Student: A tyrosine sits among the helical lysines of this site on Cas2, a bacterial CRISPR-associated endoribonuclease. How does the antibody Fv engage it?

The target: MFYLVCFDIVDDSSRQKVAKALKGYGTRVQKSVFECPELTEKQFLKLKEKMEGLIDSGEDSVRYYRLCGQCLPQCELSGFGERPQKRNYKVL

The starting Fv: VH: EVQLVQSGAEVKKPGASVKVSCKASGYNFLLGLMHWVRQAPGQGLEWIGYILPIFDTITYRRKFQGRVTMTADTSTSTVYMELSSLRSEDTAVYYCARRPQYGPETGWVYWGQGTLVTVSS VL: DVQVTQSPSSLSASVGDRVTITCRSSQSIIDVLGDDQLSWYLHKPGKAPQLLIYEASDRASGVPDRFSGSGSGTDFTLTISSLQPEDFATYYCQQSLNMPYTFGQGTKVEIK

The predicted pose of the binder on its target:
């Protein structure tokens, strides 16, 4: 399952822990956005539980957008950021 | 049903390049990593890297960086791996591989049939 | 890089024997979700590798129950409870927690 995981986390320590956990399952494509291309259902449920344990539900949020196969060909990309790499590093 | 069909065997001279194809069917081509693995004669399996076709997210094993290029053609659902500056130690069977799009397996269930690349003088 | 090392490098066995192959990782391969990212593959010459076990102990679909995986962290075992004629092959463990993904050197299981 392909998930786009977006987070808004106030505390720096909590934000770093969330990013570290997501790094195992996806690529950081923007400051607070990970593309997680190959989550199993078990992995997704465990990831949600881990995120809920790491955040303050009163101040923080994590959003999980499942991208379907019919929608993904319609995704577009404009501009590119601060990683001036060869094409094989354009989102890293 | 997922199928990975690779291009045929190749014979190359040292210093040349080779481009191996892996045509995919039975899954969403944009959603999922395609890994490349090789096995030299008398050796074990060696991971080369992967490509995620959406936004061209690519990772190469460091020893291949600078010599390997992975590309995807969405119109044909085909992934390519090109290896340049070939040496005799690049003689191997090259495989594309991936995990299931659906189901619990985190390992690579689907493999191409393999492509023998021979580098000789 | 995470090294995975198999033992033995080869063995000879008869049909019906219990076979045990070990894999040792140079560091823990338990992920942040608590799962071991360790897989076992069967490989025969001229054929593609076949996934047997994922996440240390889970059988892939269609894999006979004579294949079992055990262990966690750094030490893992593949067991074949009763060796069949089709099981004579080379077996590889693979860690997929940390890039580069790495395979063991292989264990060749030969008929005695």
């Amino acid at each position: 399952m392909f998930y786009l995981v977006c987070f808004d986390i106030v505390d720096d320590s909590s934000r770093q822990k969330v990013a570290k956990a997501l790094k195992g399952y996806g690529t950081r494509v923007q400051k607070s956005v990970f593309e997680c291309p190959e989550l199993t259902e078990k992995q997704f449920l465990k990831l949600k539980e881990k995120m809920e344990g790491l955040i303050d539900s009163g101040e923080d949020s994590v959003r999980y957008y499942r991208l379907c196969g019919q929608c993904l060909p319609q995704c577009e990309l404009s501009g590119f950021g601060e990683r001036p790499q060869k094409r094989n590093y354009k989102v890293l | 049903e997922v199928q990975l069909v690779q291009s045929g065997a190749e014979v190359k001279k040292p210093g040349a390049s080779v481009k191996v194809s892996c045509k995919a069917s039975g899954y969403n081509f944009l959603l999922g990593l395609m890994h490349w693995v090789r096995q030299a004669p008398g050796q074990g399996l060696e991971w080369i890297g992967y490509i995620l076709p959406i936004f061209d997210t690519i990772t190469y094993r460091r020893k291949f960086q600078g010599r390997v290029t992975m590309t995807a053609d969405t119109s044909t659902s085909t992934v390519y791996m090109e290896l340049s500056s070939l040496r005799s130690e690049d003689t191997a069977v090259y495989y594309c591989a991936r995990r299931p799009q659906y189901g619990p397996e985190t390992g690579w269930v689907y493999w191409g049939q393999g492509t023998l690349v021979t580098v000789s003088s | 890089d995470v090294q995975v090392t198999q033992s033995p490098s080869s063995l000879s066995a008869s049909v019906g024997d219990r076979v045990t192959i070990t894999c040792r990782s140079s560091q823990s391969i338990i992920d942040v979700l608590g799962d071991d990212q360790l897989s076992w593959y069967l490989h025969k010459p001229g054929k593609a590798p076949q996934l047997l076990i994922y996440e240390a102990s889970d059988r892939a679909s269609g894999v006979p129950d004579r294949f079992s995986g055990s262990g966690s962290g750094t030490d893992f075992t593949l067991t074949i409870s009763s060796l069949q004629p089709e099981d004579f092959a080379t077996y590889y463990c693979q860690q997929s927690l940390n890039m580069p993904y790495t395979f063991g050197q292989g264990t060749k299981v030969e008929i005695k």

Tutor: All structures and effects here are computed, with no experiment to confirm them. Numbering is sequential along each chain, and antibody residues are labelled heavy or light. That tyrosine, target Y25, hydrogen-bonds to light D31 and touches light V32 and L33, while light-chain carboxylates pair with target K42 and K46. The heavy chain covers target P37 and E38 and a hydrophobic patch around F2, L72 and P73.

Student: With that as the template, what does heavy L31M do?

Tutor: The predicted effect is positive. In CDR-H1, leucine touches target F2 and L72, whereas methionine keeps L72 and trades F2 for G69. Its flexible, unbranched chain may fit this edge of the patch better. This design becomes the template.

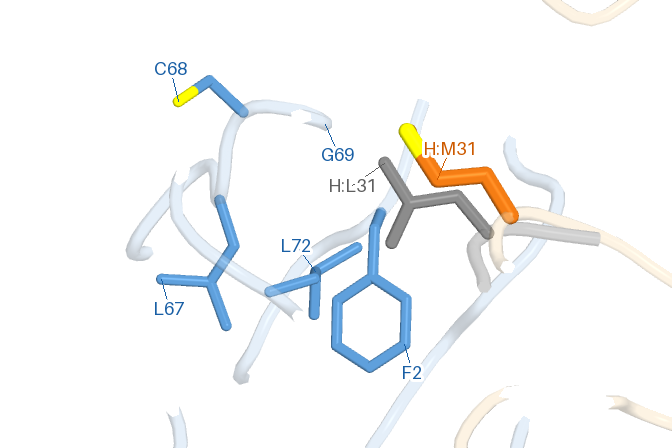
Heavy L31M near target F2, G69 and L72, with the old side chain gray, the new one orange and target residues blue. These views use one predicted model apiece and draw its polar contacts as dashes; the description keeps to bonds found in a majority of the models.

Student: What about heavy D56I with heavy G103D?

Tutor: Predicted binding is far weaker. In the template, heavy D56 in CDR-H2 grazes target R87 and N88, and heavy G103 in CDR-H3 grazes target T40. The variant cannot be placed reliably, so neither substitution can be singled out.

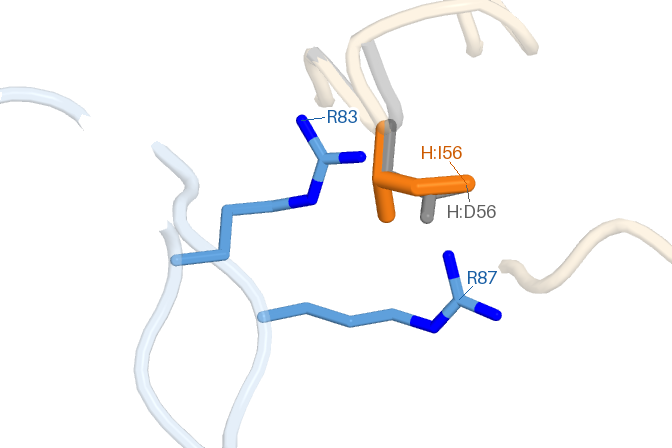
Heavy D56I overlaid on the template's pose, near target R83 and R87.

Student: And light P100I, in CDR-L3?

Tutor: It is a far better predicted binder and becomes the template. Neither side chain makes a lasting target contact, but the pose shifts. Heavy T57 gains target T27, and light M99 gains target G24 and Y25. Heavy R99 loses a salt bridge to target E38, light V32 loses target Y25, and light L33 loses target Q43. Replacing proline may let the loop settle differently, an indirect benefit.

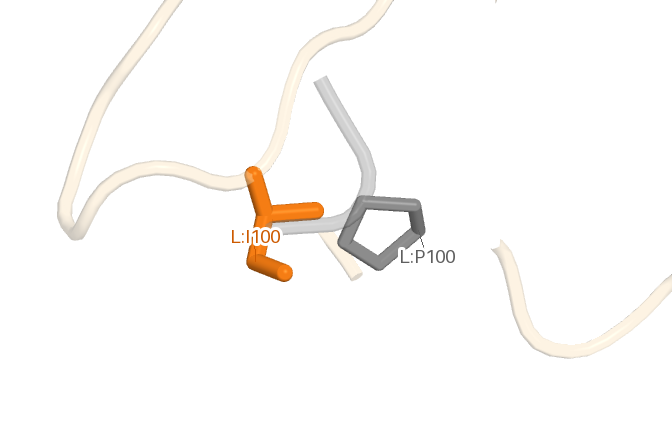
Light P100I, with the earlier binder overlaid on the new pose and no target residue close enough to draw.

Student: How does heavy L52R fare?

Tutor: It is predicted to bind much worse. This CDR-H2 leucine rests against target F2 and P37. Arginine, in a different pose, meets target L45 and lies near the similarly charged K48. The original nonpolar surface probably cannot accommodate a long, charged side chain.

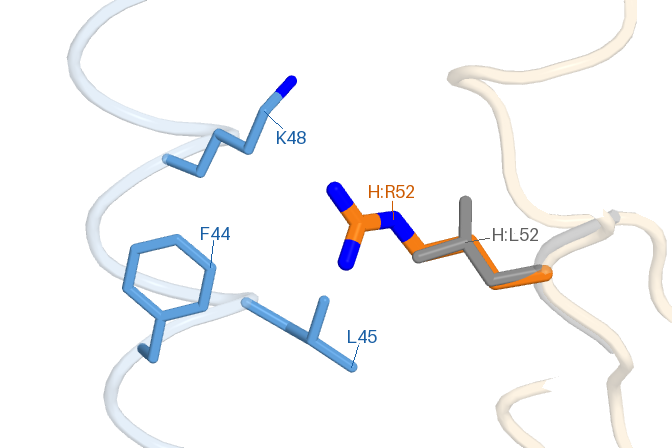
Heavy L52R near target F44, L45 and K48, with the earlier binder overlaid on the new pose.

Student: What happens with heavy L33Y?

Tutor: The predicted effect is strongly negative. Heavy L33, in CDR-H1, lies against target P37 and E38, and its backbone hydrogen-bonds to E38. Tyrosine yields no dependable pose; its ring may be too bulky for such a close approach.

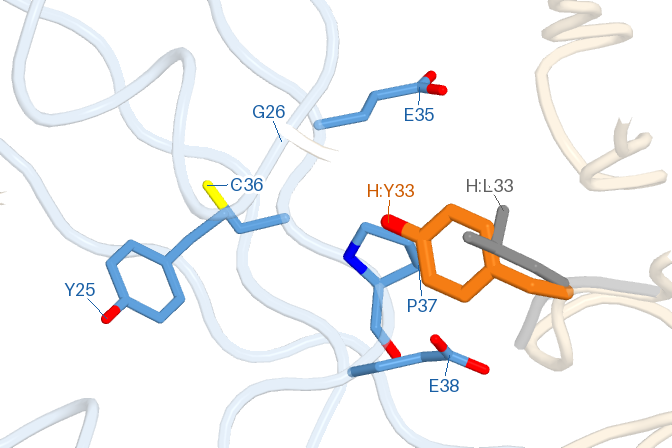
Heavy L33Y overlaid on the template's pose, near target Y25, P37 and E38.

Student: Suppose heavy G32E and heavy P104E come together?

Tutor: That design is a poorer predicted binder. Heavy G32 only brushes target P37 and E38, and glutamate there puts a negative charge beside E38. In CDR-H3, heavy P104 skims target T40, whereas glutamate hydrogen-bonds to T40 and the backbone of E41 and K42, though near E41's charge. Heavy M31 gains target C68 and light L33 regains target Q43, but heavy L30 loses target L72. Repulsion may outweigh the new bonds.

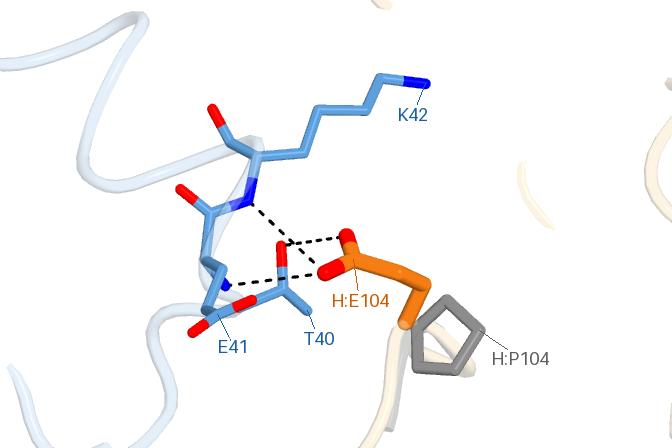
Heavy P104E beside target T40, E41 and K42.

Student: What of light D31E with light E55R?

Tutor: The pair is predicted to be highly deleterious. Light D31, in CDR-L1, touches and hydrogen-bonds to target Y25, while light E55, in CDR-L2, lies at the fringe of target K42 and Q43. The variant's placement is too uncertain to read. A longer acid might spoil the hydrogen bond, or arginine might repel the lysine.

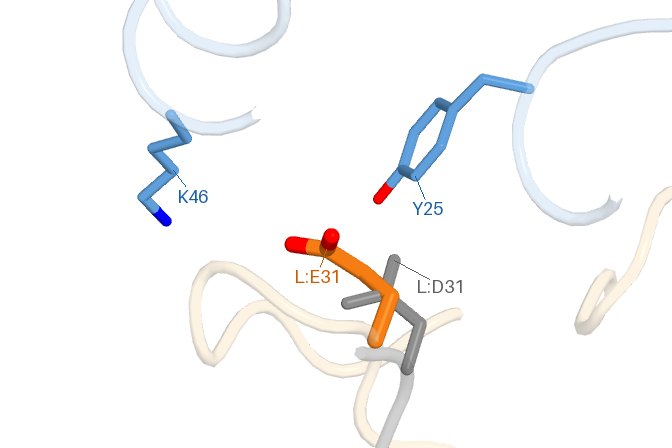
Light D31E overlaid on the template's pose, near target Y25 and K46.

Student: How about light D35Q?

Tutor: It is predicted to be neutral, so the template stays. The CDR-L1 aspartate forms a salt bridge with target K46, while glutamine hardly reaches K42 or K46. That bridge apparently adds little, as is common when water competes for the charges.

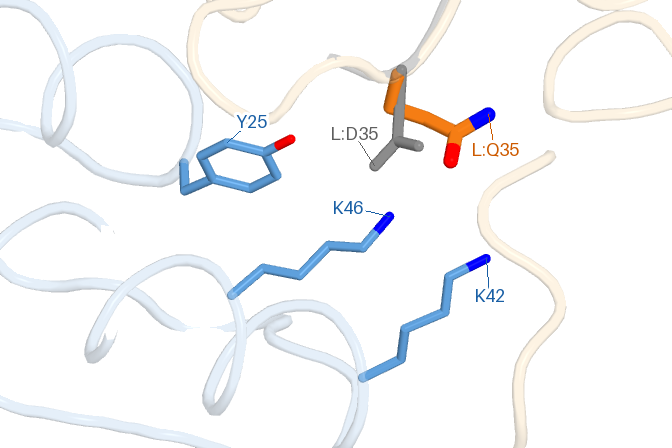
Light D35Q near target Y25, K42 and K46.

Student: What does heavy L33F give?

Tutor: Much weaker predicted binding. Leucine's fit against target P37 and E38 again gives way to an unreliable pose. Phenylalanine lacks tyrosine's hydroxyl, so the aromatic ring itself is the likely problem in both.

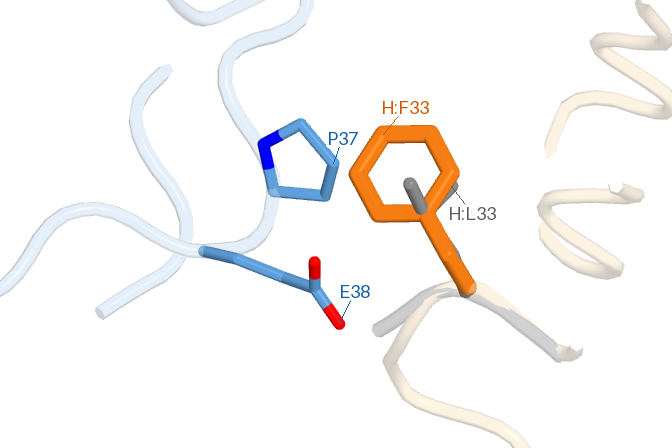
Heavy L33F overlaid on the template's pose, beside target P37 and E38.

Student: And heavy F55L combined with light N98Y?

Tutor: The predicted effect is negative. Heavy F55, in CDR-H2, covers target C75, E76 and L77, whereas leucine meets F2 in a shifted pose. Light Y98 settles against target K23 and G24, which asparagine only grazes. Heavy M31 gains target C68 and heavy I54 gains target P73, but heavy N28 loses its hydrogen bond and packing with target G69, and heavy L30 loses target L72. Losing the broad ring may be the cost, though the substitutions are not separated.

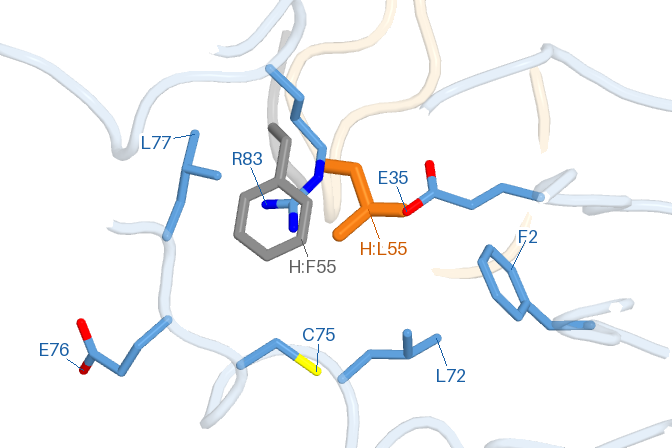
Heavy F55L among target F2, C75, E76 and L77.

Student: What follows from heavy R98Y?

Tutor: This design is predicted to bind far worse. Neither residue at this CDR-H3 position holds a consistent target contact, yet the pose shifts and heavy M31 loses target G69. The contacts hardly explain so large an effect; arginine may support the loop's shape.

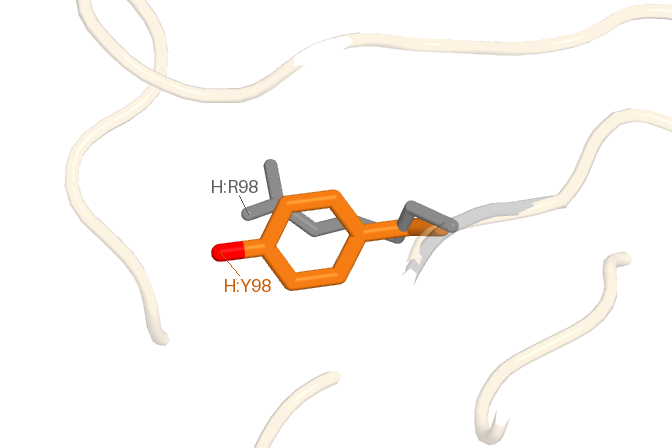
Heavy R98Y, with the earlier binder overlaid on the new pose and no target residue near enough to show.

Student: What if heavy P104E is paired with light Q37R?

Tutor: Predicted binding is stronger, and both enter the template. Heavy E104 again replaces proline's glancing contact with hydrogen bonds to target T40 and the backbone of E41 and K42, despite E41's charge. Carboxylates often suit the exposed backbone amides at the start of a helix. In CDR-L1, light Q37 skims target Y25, whereas arginine hydrogen-bonds to the backbone of target G24. Neither appears alone, so the credit stays with the pair, although heavy G32E now looks the likelier liability in the earlier combination.

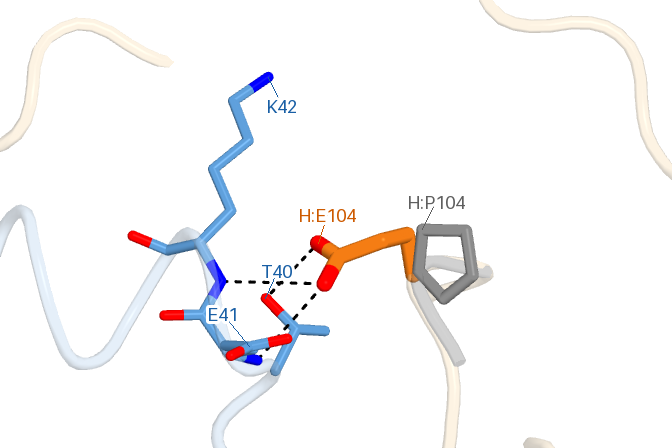
Heavy P104E with target T40, E41 and K42.

Student: How does light L33D compare?

Tutor: It is predicted to be deleterious. This CDR-L1 leucine nestles among target Y25, K46, L47 and K50. Aspartate keeps Y25 and K46, even hydrogen-bonding to Y25, but gives up the others. Light D31 also loses its hold on target Y25, and heavy E104 its bond to target K42. Despite the lysines, this spot seems to prefer a nonpolar group against their hydrocarbon stems.

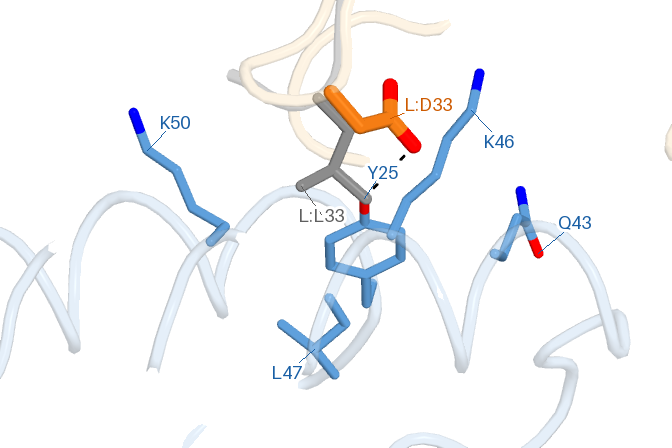
Light L33D among target Y25, K46, L47 and K50.

Student: And light N98D?

Tutor: Predicted binding is essentially unchanged, and the template keeps asparagine. Both CDR-L3 side chains merely brush target K23 and G24, and the added charge forms no salt bridge with the lysine.

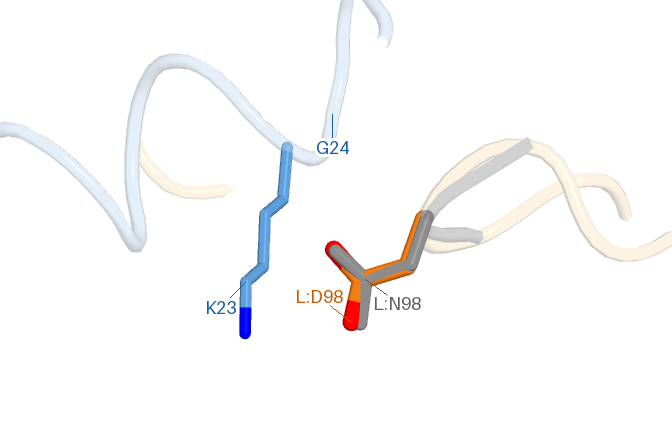
Light N98D beside target K23 and G24.

Student: What about light L33V?

Tutor: The predicted effect is neutral, so leucine stays. Valine keeps target K46 and K50 but not Y25 or L47. Light D35 gains packing against target K46, while light D31 loses its packing against target Y25. Set beside aspartate, this suggests that nonpolar character matters more here than reach.

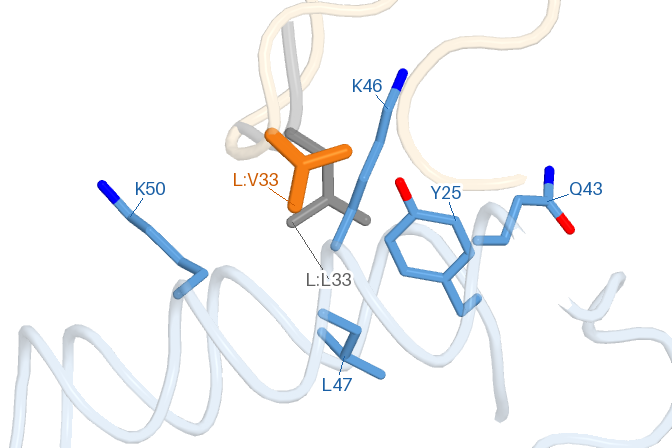
Light L33V among target Y25, K46, L47 and K50.

Student: Which design is best overall?

Tutor: The one carrying heavy L31M and P104E with light Q37R and P100I. It is predicted to bind far better than the starting Fv, with moderate confidence in the modelled interface.

Its sequence: VH: EVQLVQSGAEVKKPGASVKVSCKASGYNFLMGLMHWVRQAPGQGLEWIGYILPIFDTITYRRKFQGRVTMTADTSTSTVYMELSSLRSEDTAVYYCARRPQYGEETGWVYWGQGTLVTVSS VL: DVQVTQSPSSLSASVGDRVTITCRSSQSIIDVLGDDRLSWYLHKPGKAPQLLIYEASDRASGVPDRFSGSGSGTDFTLTISSLQPEDFATYYCQQSLNMIYTFGQGTKVEIK

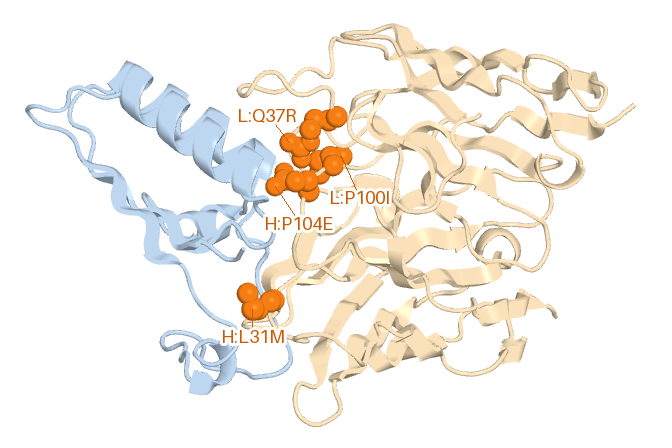
The final complex, with the target pale blue, the binder pale orange and side chains that differ from the start as orange spheres.

Student: So what does this target want from a binder?

Tutor: The predictions favor nonpolar packing edged with hydrogen bonds, many to the target's backbone. On the heavy chain, that means leucines at 33 and 52 against target P37, methionine at 31 against target L72, and probably phenylalanine at 55 across target C75 to L77. Around target Y25, they favor leucine or valine at light 33 and probably aspartate at light 31. Heavy E104 by target T40 and light R37 by target G24 are favored as a pair. Away from direct contact, they prefer isoleucine over proline at light 100 and arginine over tyrosine at heavy 98, while light 35 and 98 tolerate the polar swaps tried. They disfavor aromatic rings at heavy 33, arginine at heavy 52, aspartate at light 33 and, less certainly, an acid at heavy 32 beside target E38.